Nanobody variants against a Faecalicoccus ArsR family regulator

A glycine, with no side chain to cover its backbone, sits in a loop just past a helix in this site. The target is an ArsR family transcriptional regulator from Faecalicoccus, possibly a single domain of it, and the binder is a nanobody. All structures are computed, and calculation rather than measurement decides whether a change helps, harms or preserves binding.

Target: MSKVDNSLQEACKKRIEDLRKDFLSLRTVFLALGDETRQLILLTLLEQEPKELRVNELAQHTYLSRPDVSHHLQILKNAGLLELRKEGTKNYYSIKKETMIFYQMKEMFSKIECTIRDKQNQDQ

Starting nanobody: QVQLVESGGGLVQAGGSLRLSCAASGFTLGIQQVWWYRQAPGKEREWVAAIHMETGATWYADSVKGRFTISRDNAKNTVYLQMNSLKPEDTAVYYCNVYAQDEDGDYDYYWGQGTQVTVSA

A model of the two together, with the target as the first chain:
């Protein structure tokens, strides 16, 4: 029996526990991103960088009412994905400039890929 | 009122260690995540490490993996950054950042004032 097989099993166990924590930590982000309209809003904001957008501008891009757009923006903001800058009665939205959320997601996906690859190599 | 206070910075020789603290107070709800960032003179601010306060999940930038360790003390609402094997390129002002709810229920980002870390050759 190979020492490599035992070491890989132990590494996979630790990685699964780390992934459990990652999913719990990022749950609100995944819920916020799991909606077609919110994906369109994020894409619109990314396309318009560095320009900040108001609710009426986002409503034009999404063909939704202003209250519906505001609802979606609040969900995205509460997940930590957006910045809101207030100027009197005007609200300007943009992607959170220094967010680490996408890096955290990238690292989680790398752990998933690595785990799948390691298990496939064990079957060979 | 919300406060974040960093401490523990200073001057240290290359290869040395420092422990930074970020003490949080005045938050109505618990802090969800804490990030450490750093900014060297003339450079953009860069992310260093993160910890999720409830789950204990941790993340590190590639440049500090294996040298820095982030930890938490939930009873004190404090996060620590243990910095070992320090290099001159670690010289920067280190900031803690939190994402938390205010008393009105709105989420916002809060930054500390920063603490200077200087690593001499």
């Amino acid at each position: 029996m190979s020492k490599v097989d035992n070491s890989l099993q132990e590494a996979c166990k630790k990685r699964i526990e780390d992934l459990r924590k990652d999913f719990l930590s990022l749950r609100t982000v995944f819920l916020a991103l799991g909606d077609e309209t919110r994906q369109l809003i994020l894409l619109t904001l990314l396309e318009q960088e560095p320009k900040e957008l108001r609710v009426n501008e986002l409503a034009q891009h999404t063909y939704l009412s202003r209250p519906d757009v505001s609802h979606h923006l609040q969900i995205l903001k509460n997940a930590g994905l957006l910045e809101l800058r207030k100027e009197g009665t005007k609200n300007y939205y943009s992607i959170k400039k220094e967010t680490m959320i996408f890096y955290q997601m990238k690292e989680m996906f790398s752990k998933i890929e690595c785990t799948i690859r390691d298990k496939q190599n064990q079957d060979q | 009122q919300v406060q974040l206070v960093e401490s523990g910075g200073g001057l240290v020789q290359a290869g040395g260690s420092l422990r930074l603290s970020c003490a949080a107070s005045g938050f109505t709800l618990g802090i969800q995540q804490v990030w450490w960032y750093r900014q060297a003179p003339g450079k953009e601010r860069e992310w260093v490490a993160a910890i999720h306060m409830e789950t204990g999940a941790t993340w590190y930038a590639d440049s500090v993996k294996g040298r820095f360790t982030i930890s938490r003390d939930n009873a004190k609402n404090t996060v620590y950054l243990q910095m070992n094997s320090l290099k001159p390129e670690d010289t920067a002002v280190y900031y803690c950042n939190v994402y938390a709810q205010d008393e009105d229920g709105d989420y916002d980002y809060y930054w500390g004032q920063g603490t200077q870390v200087t690593v001499s050759a």

Numbering is sequential along each chain and follows no antibody scheme. Initially, the binder's CDR3 lies against target Lys77, Asn78, Gly80 and Lys96. Its CDR2 meets the helix carrying target Lys21 and Ser25, while CDR1 and the framework cover target Glu98, Met100, Tyr103 and Gln104. Every change is made in the binder and compared with the baseline, the best design so far.

One would expect the T55F variant to bind the target more tightly than the starting design. In CDR2, threonine's hydrogen bond to target Ser25 gives way to a phenyl ring resting on Leu24 and Ser25. Covering the nonpolar leucine plausibly outweighs the lost bond. This becomes the baseline.

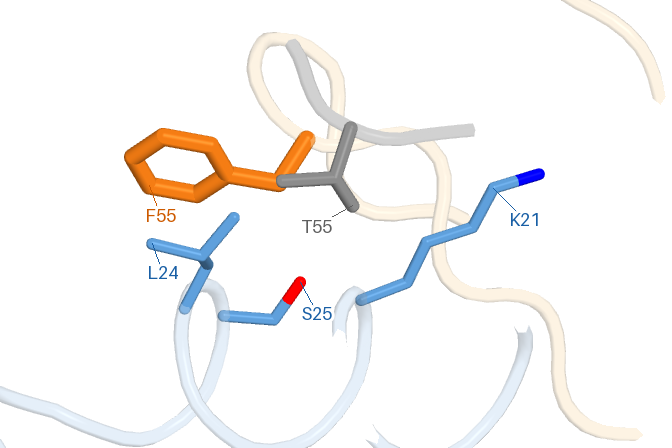
T55F near target Lys21, Leu24 and Ser25, with the old side chain gray, the new one orange and target residues blue. Throughout, dashed lines are the polar contacts of just the one model drawn; the discussion ignores those that don't recur across predictions.

Introduce F55S, Y99L and G105T, and what you get is a large predicted improvement in binding. Binder Ser55 lies against target Lys21 and Leu24. In CDR3, Leu99 keeps tyrosine's contact with target Gly80 but drops its hydrogen bonds to the Lys77 and Asn78 backbone, while Thr105 grazes Asn78, where glycine had no lasting contact. Binder Asn97, Tyr107 and Asp108 gain polar links to target Lys96, Asn78 and Lys77 respectively, and binder Tyr60 loses its backbone bond to target Tyr103. A better seated CDR3 may explain the gain, though no change can be credited alone. All three carry forward.

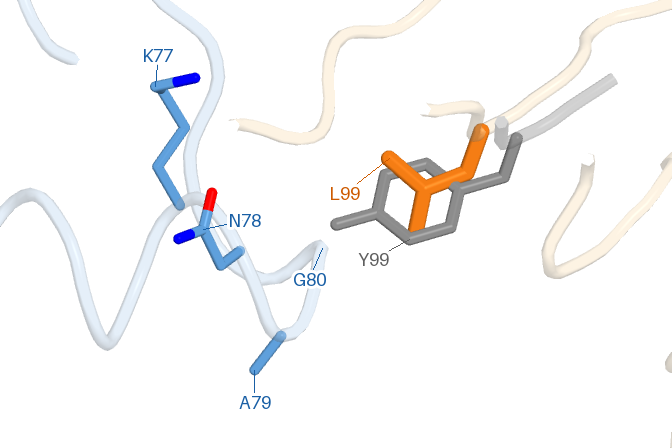
Y99L beside target Lys77, Asn78, Ala79 and Gly80.

Should E103D, D108N and Y109W be adopted, the target is predicted to be held more tightly. Binder position 103 stays clear of the target, and Asn108 replaces a salt bridge to target Lys77 with a hydrogen bond. Trp109, like tyrosine, bonds to the target's Gly80 backbone and lies over Gly80 and Lys96. Binder Trp35 gains contact with target Lys96, Thr99 and Ile101, while binder Arg45 stops packing against Glu98. Broader aromatic coverage may be the benefit, but the changes are not separated. This is the new baseline.

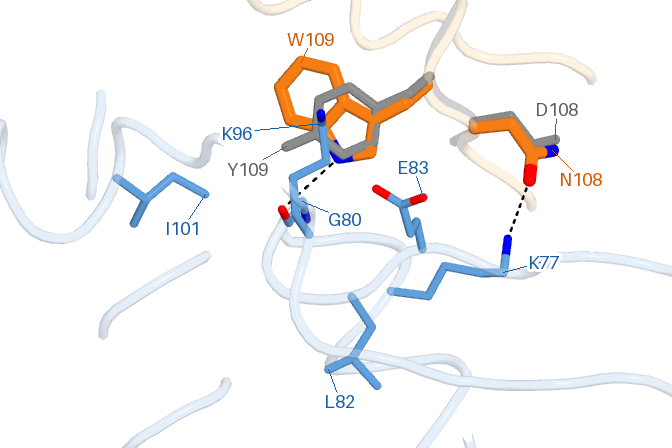
Y109W and D108N with target Lys77, Gly80, Lys96 and Ile101.

With D104E, predicted binding holds about steady versus the baseline. Neither acid keeps in touch with the target from this CDR3 position, so the extra methylene presumably has little to act on. The baseline stays.

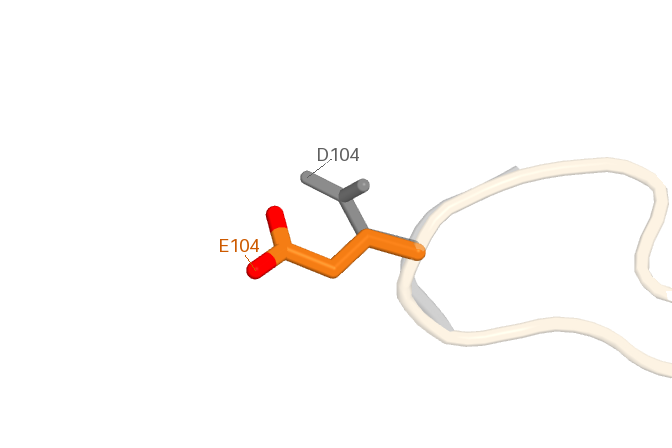
D104E, with no target residue near enough to draw.

Basically, combining A50Q, D106Y and W109F pushes predicted binding far downward. No reliable pose emerges, so only the old contacts offer clues. Binder Ala50 skims target Gln104, Asp106 bonds to target Gln74 and pairs with Lys77, and Trp109 supplies a hydrogen bond to Gly80 that phenylalanine cannot. Any of these changes could be responsible, and none is kept.

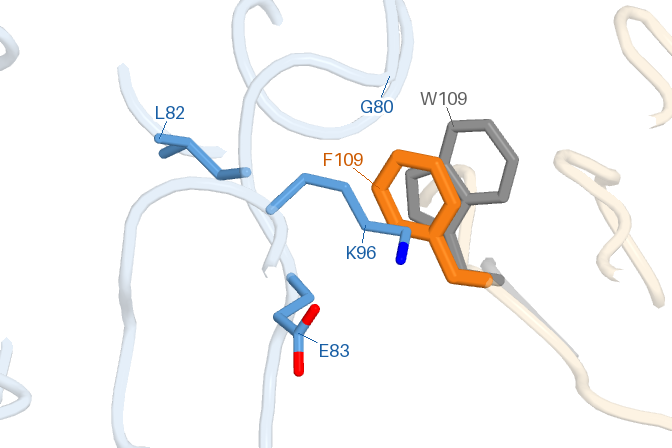
W109F overlaid near target Gly80, Leu82, Glu83 and Lys96.

For the Y107S variant, the predicted affinity declines sharply. Binder Tyr107 leans on target Asn78 and makes backbone hydrogen bonds with Lys77 and Asn78, whereas serine only brushes Lys77. Serine has the same backbone atoms, so the ring probably helps hold them in place. Tyrosine stays.

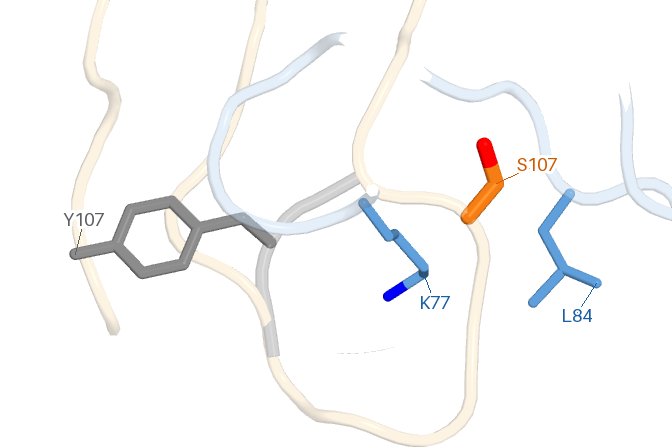
Y107S overlaid near target Lys77 and Leu84.

One would expect the variant with S55R, G56A and D106P to bind far more weakly than the baseline. Its placement is uncertain. Arginine could bring positive charge near target Lys21, alanine restricts a CDR2 glycine that has no lasting target contact, and proline removes the group that engages target Gln74 and Lys77. These possibilities remain unresolved, and the set is dropped.

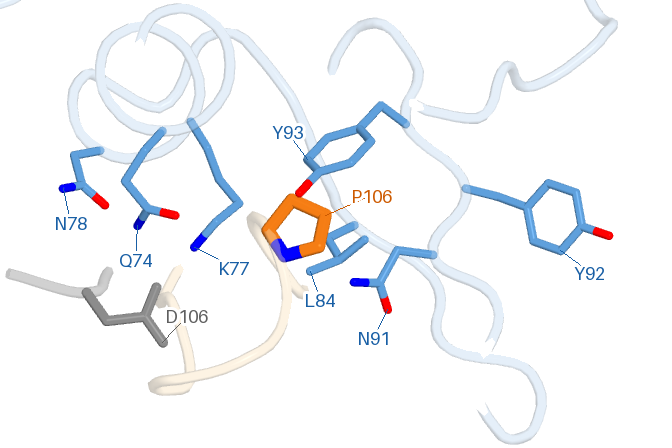
D106P overlaid near target Gln74, Lys77 and Asn78.

Introduce W59F and the result is a steep decline in predicted binding. Binder Trp59, in CDR2, rests on target Tyr103 and Gln104, but the smaller ring only grazes Met100. The nanobody shifts, and CDR3 loses hydrogen bonds to target Gln74 and Lys77. The broad indole seems to position the whole binder, and it is retained.

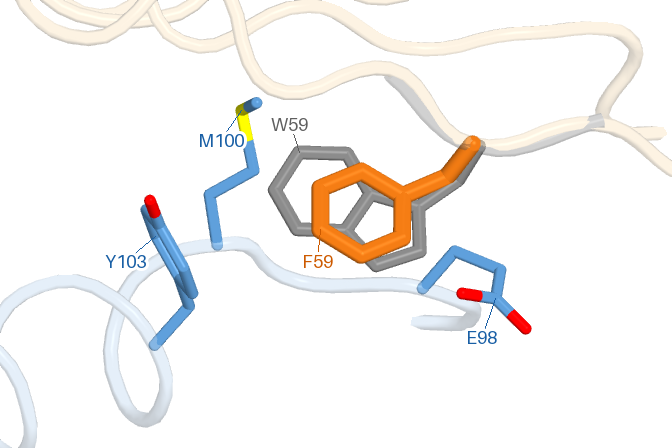
W59F overlaid near target Glu98, Met100 and Tyr103.

Should W35T, T105Q and Y107P be adopted, the predicted hold on the target becomes much weaker. In CDR1, Trp35 spans target Lys96, Thr99, Met100 and Ile101, of which threonine reaches only Met100. Binder position 105 loses its backbone bonds to target Gln74 and Asn78. Pro107 still touches Asn78 but lacks tyrosine's backbone bonds. The binder moves, adding contact with Met100 while loosening at Glu98, Lys77 and Gly80. The blame cannot be divided, and the baseline stands.

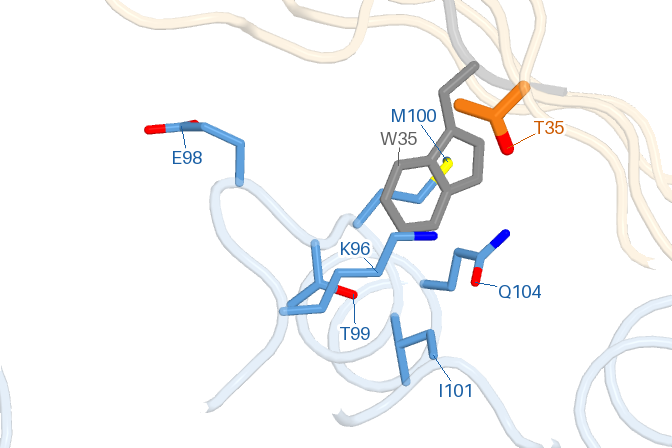
W35T among target Lys96, Thr99, Met100 and Ile101.

With H52F, L99A and Y107G, predicted binding deteriorates greatly versus the baseline. The changes remove a polar ring from beside target Ser25, shorten the side chain over Gly80 and strip the ring from Asn78. Without a trustworthy pose their effects cannot be traced, and none carries forward.

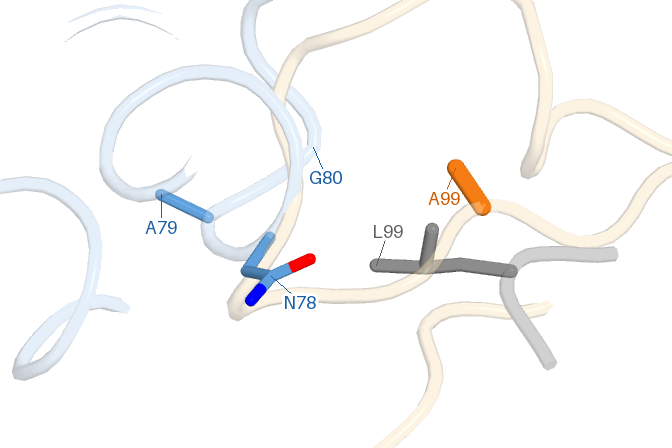
L99A overlaid near target Asn78, Ala79 and Gly80.

Basically, E54R sends predicted binding steeply downward. Binder Glu54, in CDR2, lies against target Leu24, and the arginine variant finds no dependable pose. Repulsion from the nearby target Arg27 is a possible cause, although the baseline shows no salt bridge there. Glutamate stays.

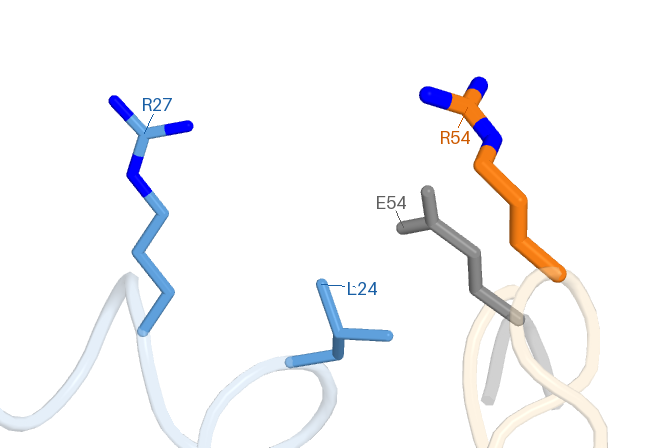
E54R near target Leu24 and Arg27.

For the L99S variant, the computed affinity falls markedly. Serine loses leucine's contact with target Gly80, and binder Trp109 loses its hydrogen bond to that glycine. New contacts with target Glu98, Met100 and Tyr103 do not compensate. Both tyrosine and leucine reach Gly80, suggesting that this spot needs some nonpolar bulk. Leucine stays.

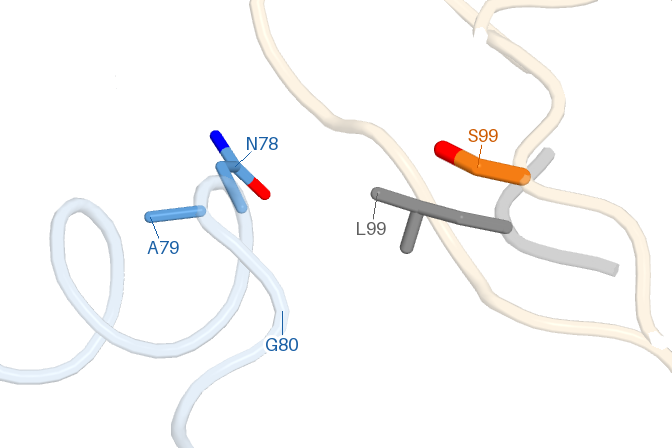
L99S beside target Asn78, Ala79 and Gly80.

One would expect the D106N variant to bind about as tightly as the baseline. The amide keeps the hydrogen bond to target Gln74 and gives up the salt bridge to Lys77. The charge therefore appears dispensable, provided a similarly shaped polar group remains. The baseline is unchanged.

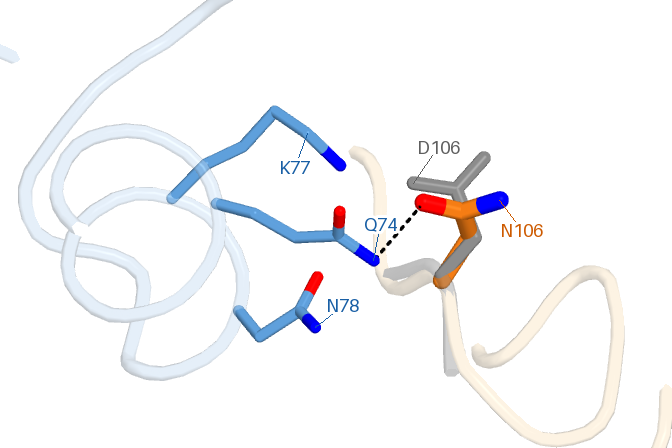
D106N with target Gln74, Lys77 and Asn78.

Introduce H52F alone and you get a large drop in predicted binding. Binder His52 sits against target Ser25, and phenylalanine yields no credible pose. The smaller, polar ring may suit the serine better, though the contacts do not establish why. This change could by itself account for the earlier loss with L99A and Y107G. Histidine stays.

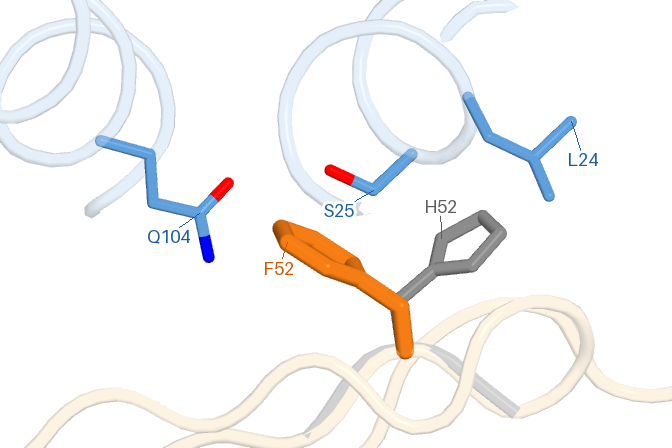
H52F overlaid near target Leu24, Ser25 and Gln104.

Should W59E be adopted, the target is expected to be held far more weakly. No pose is well supported. Glutamate removes the ring from target Tyr103 and Gln104 and may face repulsion from target Asp22 and Glu107. Since neutral phenylalanine also fares badly, losing the indole is the simpler explanation. The change is discarded.

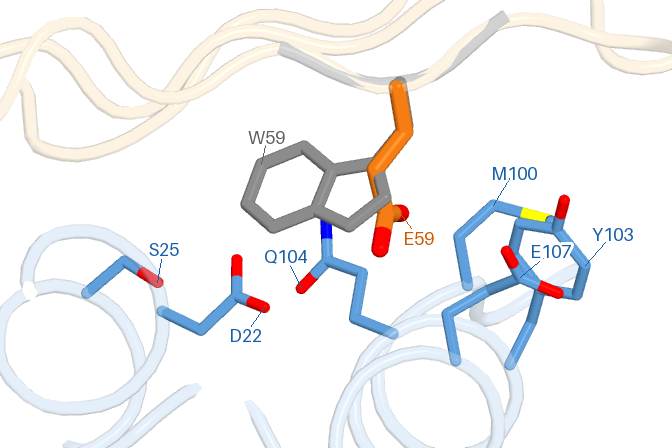
W59E overlaid near target Asp22, Tyr103, Gln104 and Glu107.

With A50Y, S55D and Y107F, predicted binding deteriorates severely versus the baseline. The binder cannot be placed with confidence. Tyrosine may crowd target Gln104, aspartate adds charge beside target Lys21 and Leu24, and phenylalanine removes a hydroxyl near target Asn78. None is tested alone, so the hydroxyl's importance remains open, and the baseline stands.

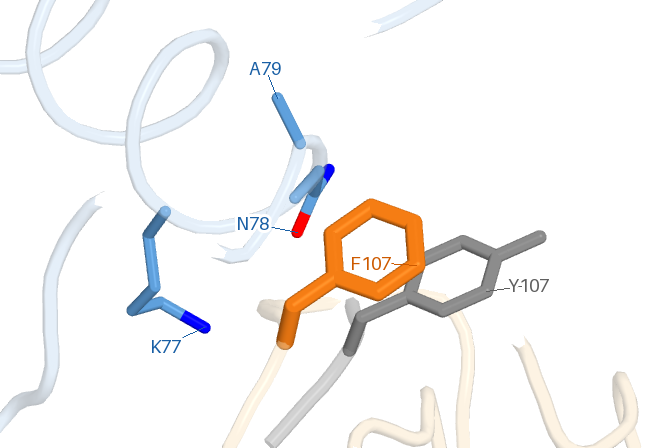
Y107F overlaid near target Lys77, Asn78 and Ala79.

The best design is the third variant, carrying T55S, Y99L, E103D, G105T, D108N and Y109W. It is predicted to bind far better than the start, with a confidently modelled interface.

Final nanobody: QVQLVESGGGLVQAGGSLRLSCAASGFTLGIQQVWWYRQAPGKEREWVAAIHMESGATWYADSVKGRFTISRDNAKNTVYLQMNSLKPEDTAVYYCNVLAQDDDTDYNWYWGQGTQVTVSA

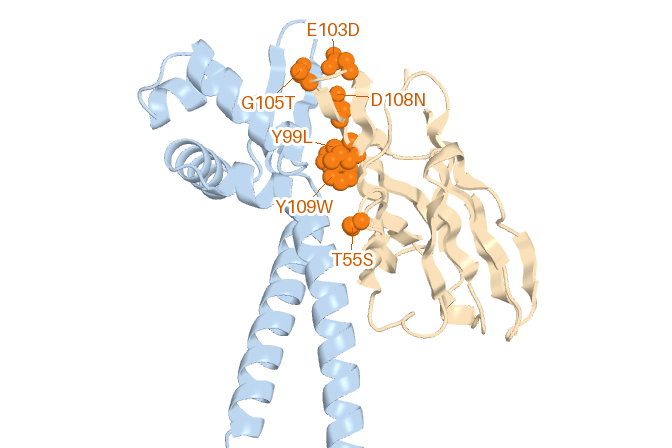
The final complex, with the target pale blue, the binder pale orange and side chains that differ from the start as orange spheres.

The predictions favor a binder that covers the target's Gly80 with nonpolar bulk and hydrogen bonds to its backbone, as Leu99 and Trp109 do together. They favor binder Tyr107 against target Asn78, and polar groups at binder positions 106 and 108 facing Gln74 and Lys77, where negative charge appears optional. Elsewhere they favor binder Trp59 on target Tyr103 and Gln104, with His52 and Glu54 along the helix bearing Leu24 and Ser25. Binder Trp35, Tyr37, Arg45 and Trp47 complete the modelled interface around target Glu98 and Met100, though none is tested singly. Binder position 104 accepts either acid. The predictions argue against serine at binder position 99 or 107, phenylalanine at 52, arginine at 54, and trading Trp59 for a smaller ring or an acid.